Mutations in a nanobody against a MIP18 family-like protein

The target is a MIP18 family-like domain-containing protein from Companilactobacillus.

Target sequence: MSTNEIKQVLSTIIDPDMEIDIVNLGLIYNIELSDTICKITMTMPTRSCQYGESIVDKIKKTIENLDGVTQCNINLVWTPAWTKEKMTKLARLSLGM

Starting nanobody, numbered sequentially rather than by an antibody scheme: EVQLVESGGGVVQPGGSLRLSCAASGFTASDSHMYWYRQAAGIERELIASIFVLGPKLYVDSVKGRFTISRDNSENTMYLQMNSLRAEDTGLYYCARREASLDGGLIGKIYWGQGTLVTVSS

All structures and binding effects here are computed predictions, not measurements.

Problem: Would the nanobody's H33→S mutant be expected to bind the target less well than the starting design?

Solution: Yes, weaker binding is predicted. Serine replaces a CDR1 imidazole ring with a small hydroxyl side chain that offers less surface for packing. Neither design can be placed reliably on the target, so contacts cannot explain the loss.

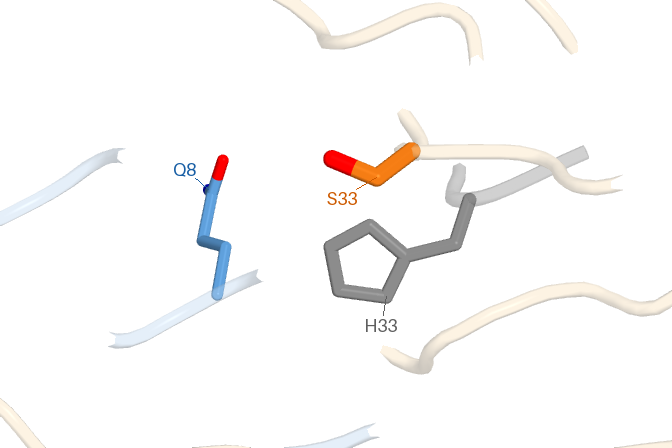
H33→S is shown with target Q8, the old side chain in gray, the new in orange and the target in blue. These views use one predicted model apiece and draw its polar contacts as dashes; the text goes by what most predictions agree on, which may be fewer bonds.

Problem: Is L54→T expected to increase the binder's affinity for the target?

Solution: No; a decrease is expected. Threonine is shorter and more polar than this CDR2 leucine. Lost hydrophobic surface may matter, but the binding mode is uncertain both before and after.

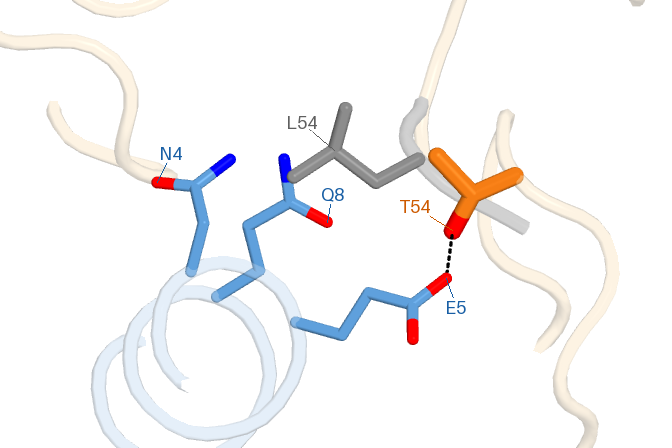
L54→T is shown with target N4, E5 and Q8.

Problem: Does the G105→M mutant gain or lose predicted affinity?

Solution: It loses predicted affinity. Methionine adds bulk to CDR3 and removes glycine's backbone freedom. Either could be costly, though there is no dependable model of the complex to check.

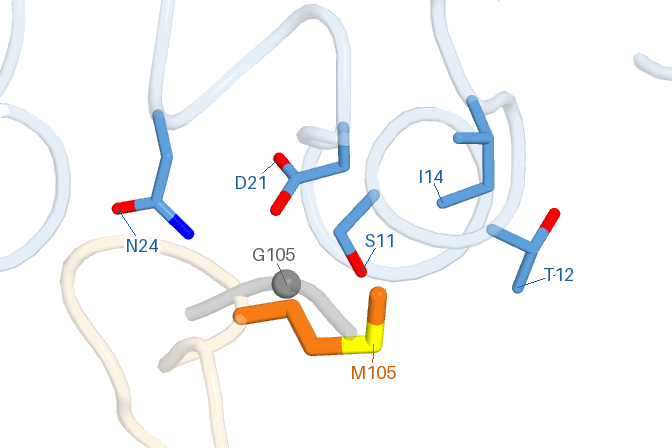
G105→M is shown with target S11, T12, I14, D21 and N24.

Problem: What is your verdict on L54→Y: a help, a hindrance, or neither?

Solution: A hindrance to predicted binding. A large aromatic ring in CDR2 also falls short of leucine, again without trustworthy contacts to say why. The starting design remains the running best.

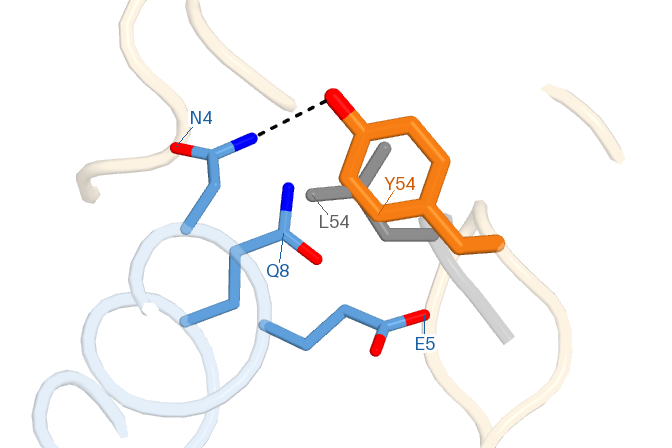
L54→Y is shown with target N4, E5 and Q8.

Problem: Does F52→Y do anything to binding at all?

Solution: Yes, it greatly strengthens predicted binding, and the mutant becomes the running best. The nanobody now takes a well-defined position, with Y52 of CDR2 against target V9, T12 and L66. Tyrosine keeps the ring and adds only a hydroxyl, which may suit a patch that mixes hydrocarbon side chains with a polar threonine. No hydrogen bond from that hydroxyl is evident, so the size of the gain is not fully explained.

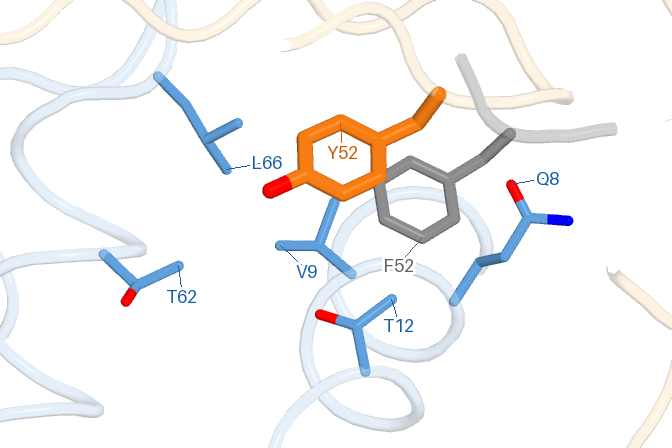
F52→Y is shown with target Q8, V9, T12, T62 and L66.

Problem: Would the L54→N mutant be expected to bind less well than the running best?

Solution: Yes, much weaker binding is predicted. Binder L54 lies along the target helix at N4, E5 and Q8, with a backbone hydrogen bond to Q8. With asparagine, the complex is no longer well defined. Although those target residues are polar, leucine probably covers their carbon stems better than a small amide can.

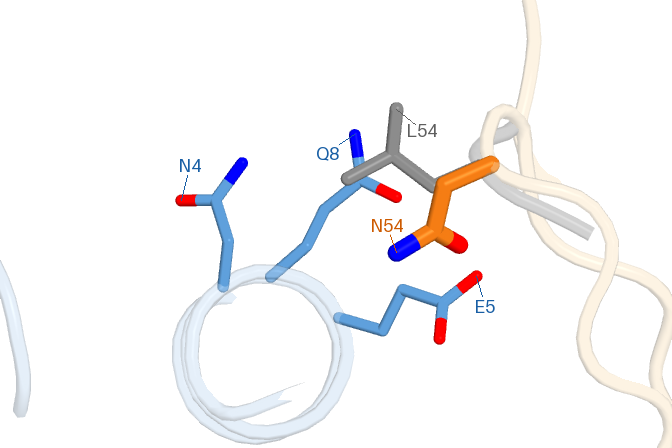
L54→N is overlaid on the earlier design's pose, with target N4, E5 and Q8.

Problem: Is G105→D expected to increase affinity?

Solution: No; a large decrease is expected. Binder G105 makes a backbone hydrogen bond to target N24, whereas the mutant finds no reliable placement. Aspartate may restrict the loop, and its charge could be unwelcome near target D21.

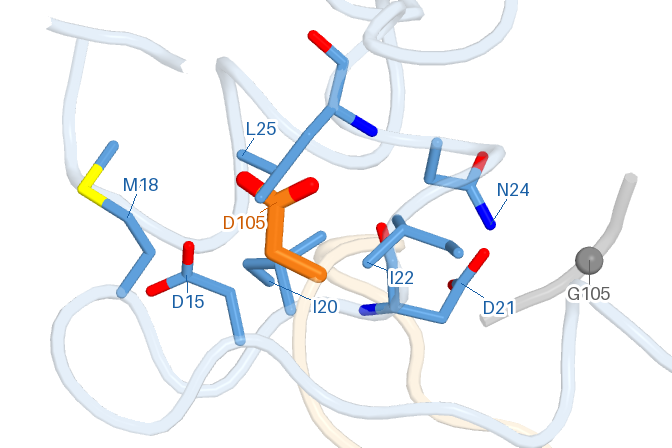
G105→D is overlaid on the earlier design's pose, with target residues including D15, I20, D21 and N24.

Problem: Does the P56→I mutant gain or lose predicted affinity?

Solution: It loses a great deal of predicted affinity. P56 in CDR2 rests against target M1 and E5, and with isoleucine the binding mode becomes uncertain. A bulkier, branched side chain may crowd this spot or reshape the loop.

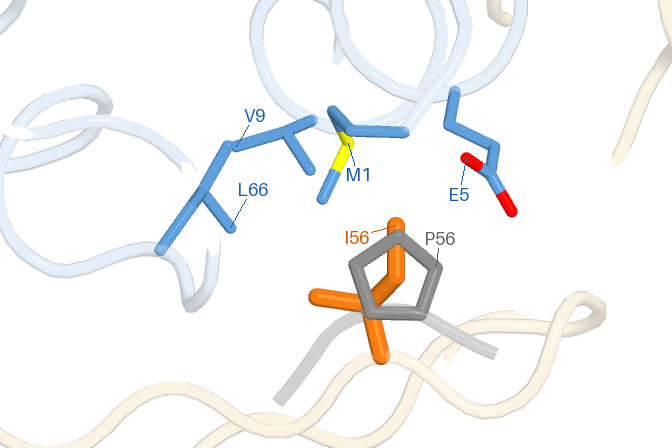
P56→I is shown with target M1, E5, V9 and L66.

Problem: Is Y59→W a help, a hindrance, or neither?

Solution: A major hindrance to predicted binding. Y59 in CDR2 forms a hydrogen bond between its backbone and that of target N65, and leans on target D67. The mutant has no convincing fit. Tryptophan has the same backbone groups, so perhaps its larger ring pushes the two chains out of alignment.

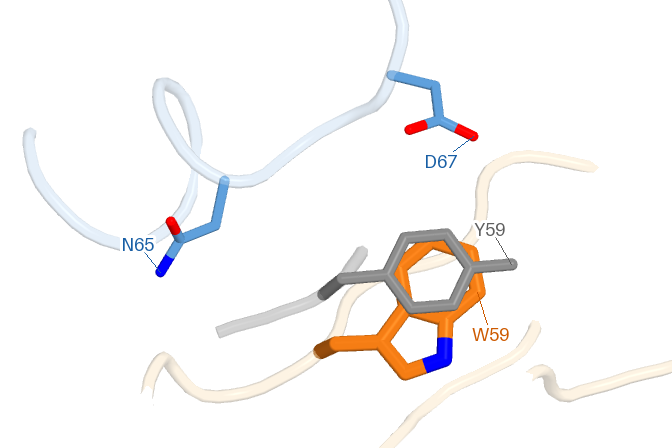
Y59→W is shown with target N65 and D67.

Problem: Does L58→Y do anything to binding at all?

Solution: Yes, it greatly strengthens predicted binding and joins F52→Y in the running best. Leucine at this CDR2 position touches target T62, N65 and L66, while tyrosine keeps T62 and N65. Elsewhere, binder P56 reaches target V9, binder Y59 adds a backbone hydrogen bond to target N65, and framework D61 forms a salt bridge with target K61. Binder L54 loses target N4. The ring seems to seat this stretch of the nanobody so that its neighbors engage better.

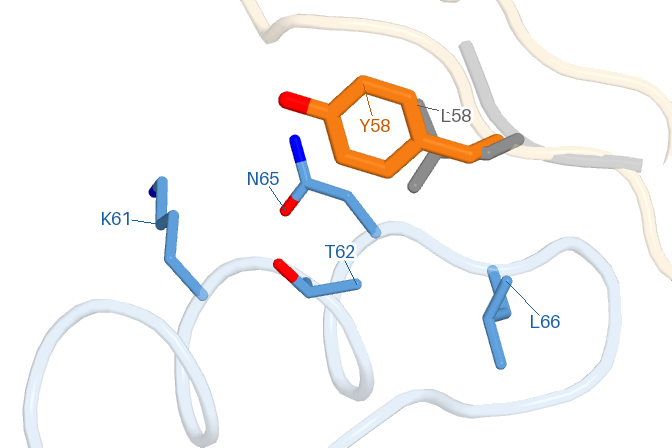
L58→Y is shown with target K61, T62, N65 and L66.

Problem: Would the L106→R mutant be expected to bind less well than the running best?

Solution: Yes, far weaker binding is predicted. L106 in CDR3 nestles against target I20, N24 and L90, and the arginine mutant cannot be positioned with confidence. This largely hydrophobic patch probably offers a charged group little in return for the water it must shed.

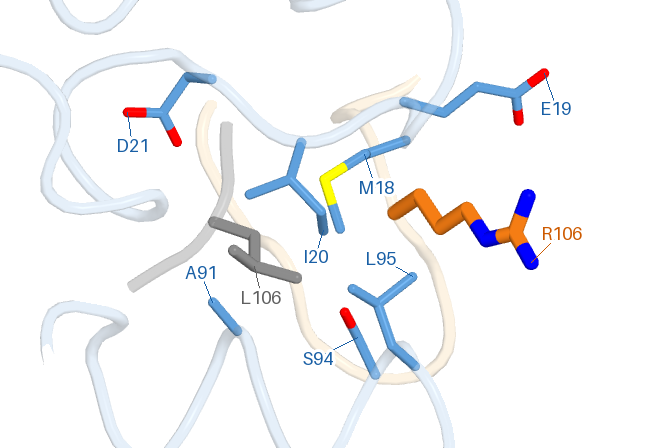
L106→R is overlaid on the earlier design's pose, with target residues including E19, I20, D21 and S94.

Problem: Is L102→Y expected to increase affinity?

Solution: No; essentially no change is expected, and the running best keeps leucine. Neither side chain at this CDR3 position makes lasting contact with the target, so the ring appears to have nothing to add.

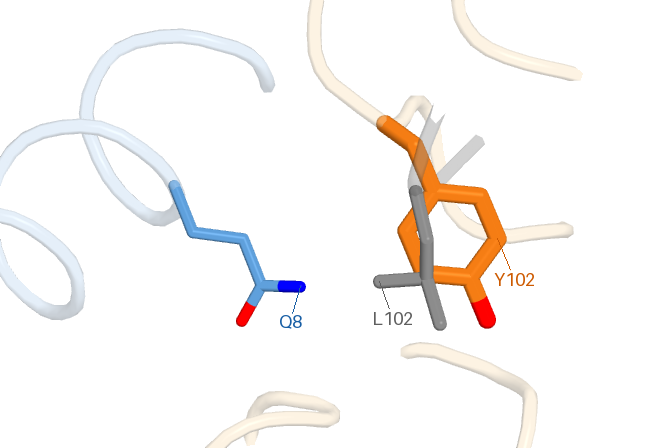
L102→Y is shown with target Q8.

Problem: Does the L102→E mutant gain or lose predicted affinity?

Solution: It loses predicted affinity. Glutamate, like leucine, has no persistent partner on the target, but binder I107 loses its contact with target T12. The effect may be indirect, with the new charge shifting CDR3.

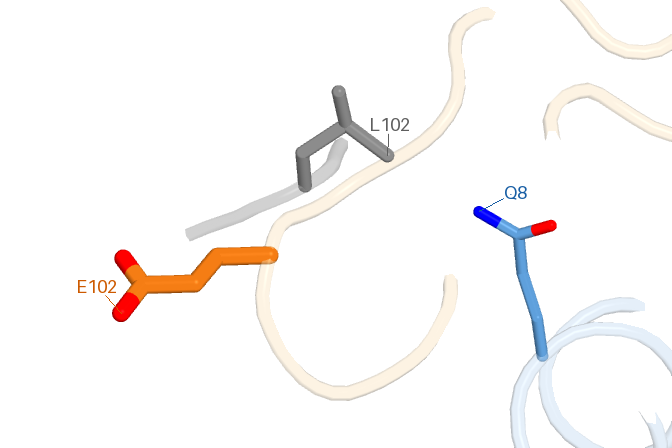
L102→E is shown with target Q8.

Problem: What is your verdict on I107→L: a help, a hindrance, or neither?

Solution: Neither, really; predicted binding is about the same, and isoleucine stays. This CDR3 residue touches target T12, and leucine keeps that contact while adding target I14. The two similarly hydrophobic isomers seem interchangeable here, and an extra contact need not bring a gain.

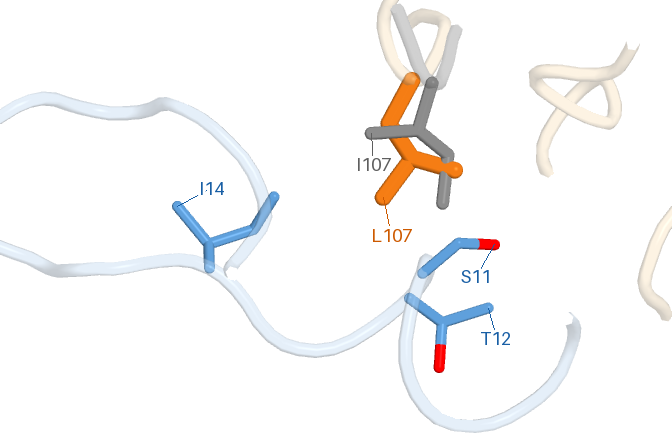
I107→L is shown with target S11, T12 and I14.

Problem: Does Y58→S do anything to binding at all?

Solution: Yes, it weakens predicted binding. Serine touches target N65 and L66 in place of T62 and N65. The interactions that arrived with tyrosine also disappear: binder P56 with target V9, the added hydrogen bond from binder Y59 to target N65, and the salt bridge from binder D61 to target K61. This supports the idea that Y58 positions its neighbors.

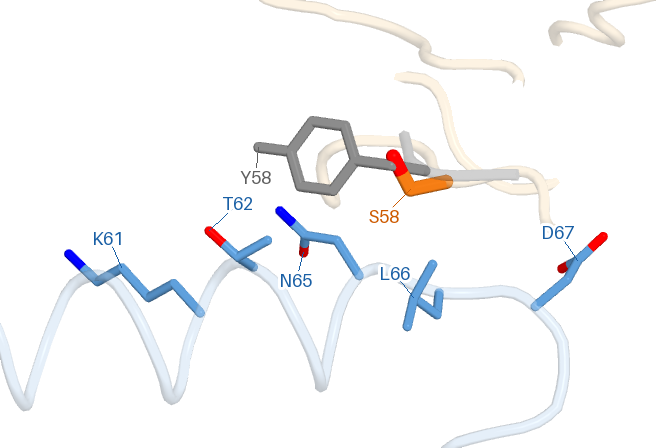
Y58→S is shown with target K61, T62, N65, L66 and D67.

Problem: Would the G105→L mutant be expected to bind less well than the running best?

Solution: Yes, much weaker binding is predicted. Glycine's backbone hydrogen bond to target N24 gives way to leucine packing against target I20, N24 and L90. Meanwhile, binder L106 loses target I20 and N24, and binder I107 loses target T12. The new side chain apparently displaces its neighbor. Since methionine and aspartate also fare poorly, the loop probably needs glycine's small size or flexibility.

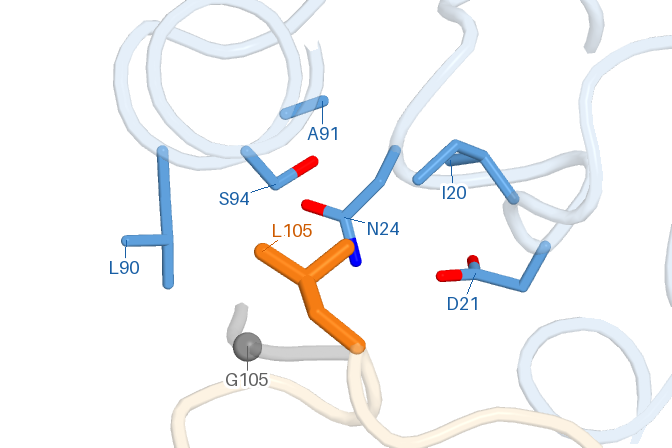
G105→L is shown with the old binder overlaid on the new pose, beside target I20, D21, N24, L90, A91 and S94.

Problem: Is P56→A expected to increase affinity?

Solution: Yes, an increase is expected, and the mutation is carried forward. Proline presses against target M1, E5 and V9, whereas alanine only grazes these and L66. Binder L54 also regains target N4. A smaller, less constrained residue may let CDR2 settle against the helix, which fits the poor result with bulky isoleucine.

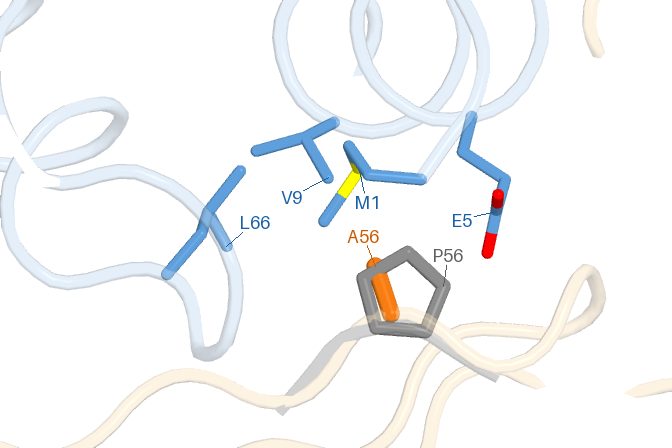
P56→A is shown with target M1, E5, V9 and L66.

The best design overall is F52→Y/P56→A/L58→Y. It is predicted to bind far better than the starting nanobody, with a confidently modelled interface.

Final sequence: EVQLVESGGGVVQPGGSLRLSCAASGFTASDSHMYWYRQAAGIERELIASIYVLGAKYYVDSVKGRFTISRDNSENTMYLQMNSLRAEDTGLYYCARREASLDGGLIGKIYWGQGTLVTVSS

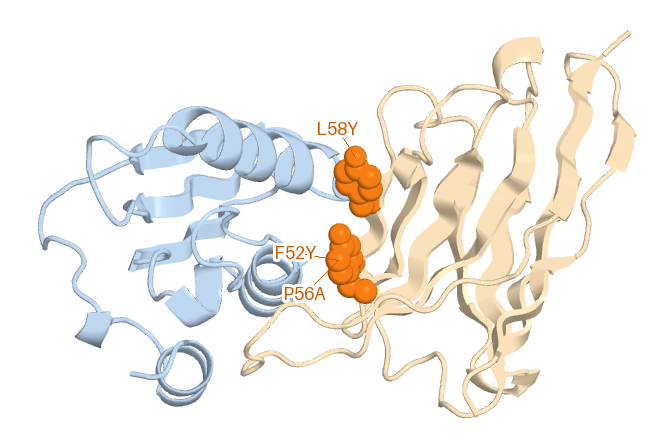
The whole final complex is shown with the target in pale blue, the binder in pale orange and the side chains of F52→Y/P56→A/L58→Y as orange spheres.

The predictions favor an interface carried mainly by CDR2, with tyrosine at binder position 52 against target V9 and T12, and tyrosine at 58 against target T62 and N65. They prefer leucine at 54, lying along target N4, E5 and Q8, and a small alanine at 56. Backbone hydrogen bonds link binder V53 and L54 to target Q8, binder K57 to target D67, and binder Y59 to target N65. On either side, binder H33 meets target Q8 and T12, and the acidic framework residue D61 pairs with target K61 and hydrogen-bonds to target N65.

In CDR3, the predictions favor glycine at 105 followed by two aliphatic side chains. In the final model, binder L106 meets target I20 and binder I107 meets target I14, while the backbone hydrogen bond to target N24 comes from binder G104. Tyrosine at binder position 102 and leucine at 107 appear tolerated without benefit. The predictions disfavor replacing G105 or L54, adding bulk at 56 or 59, shrinking 33 or 58 to serine, and placing arginine at 106 or glutamate at 102.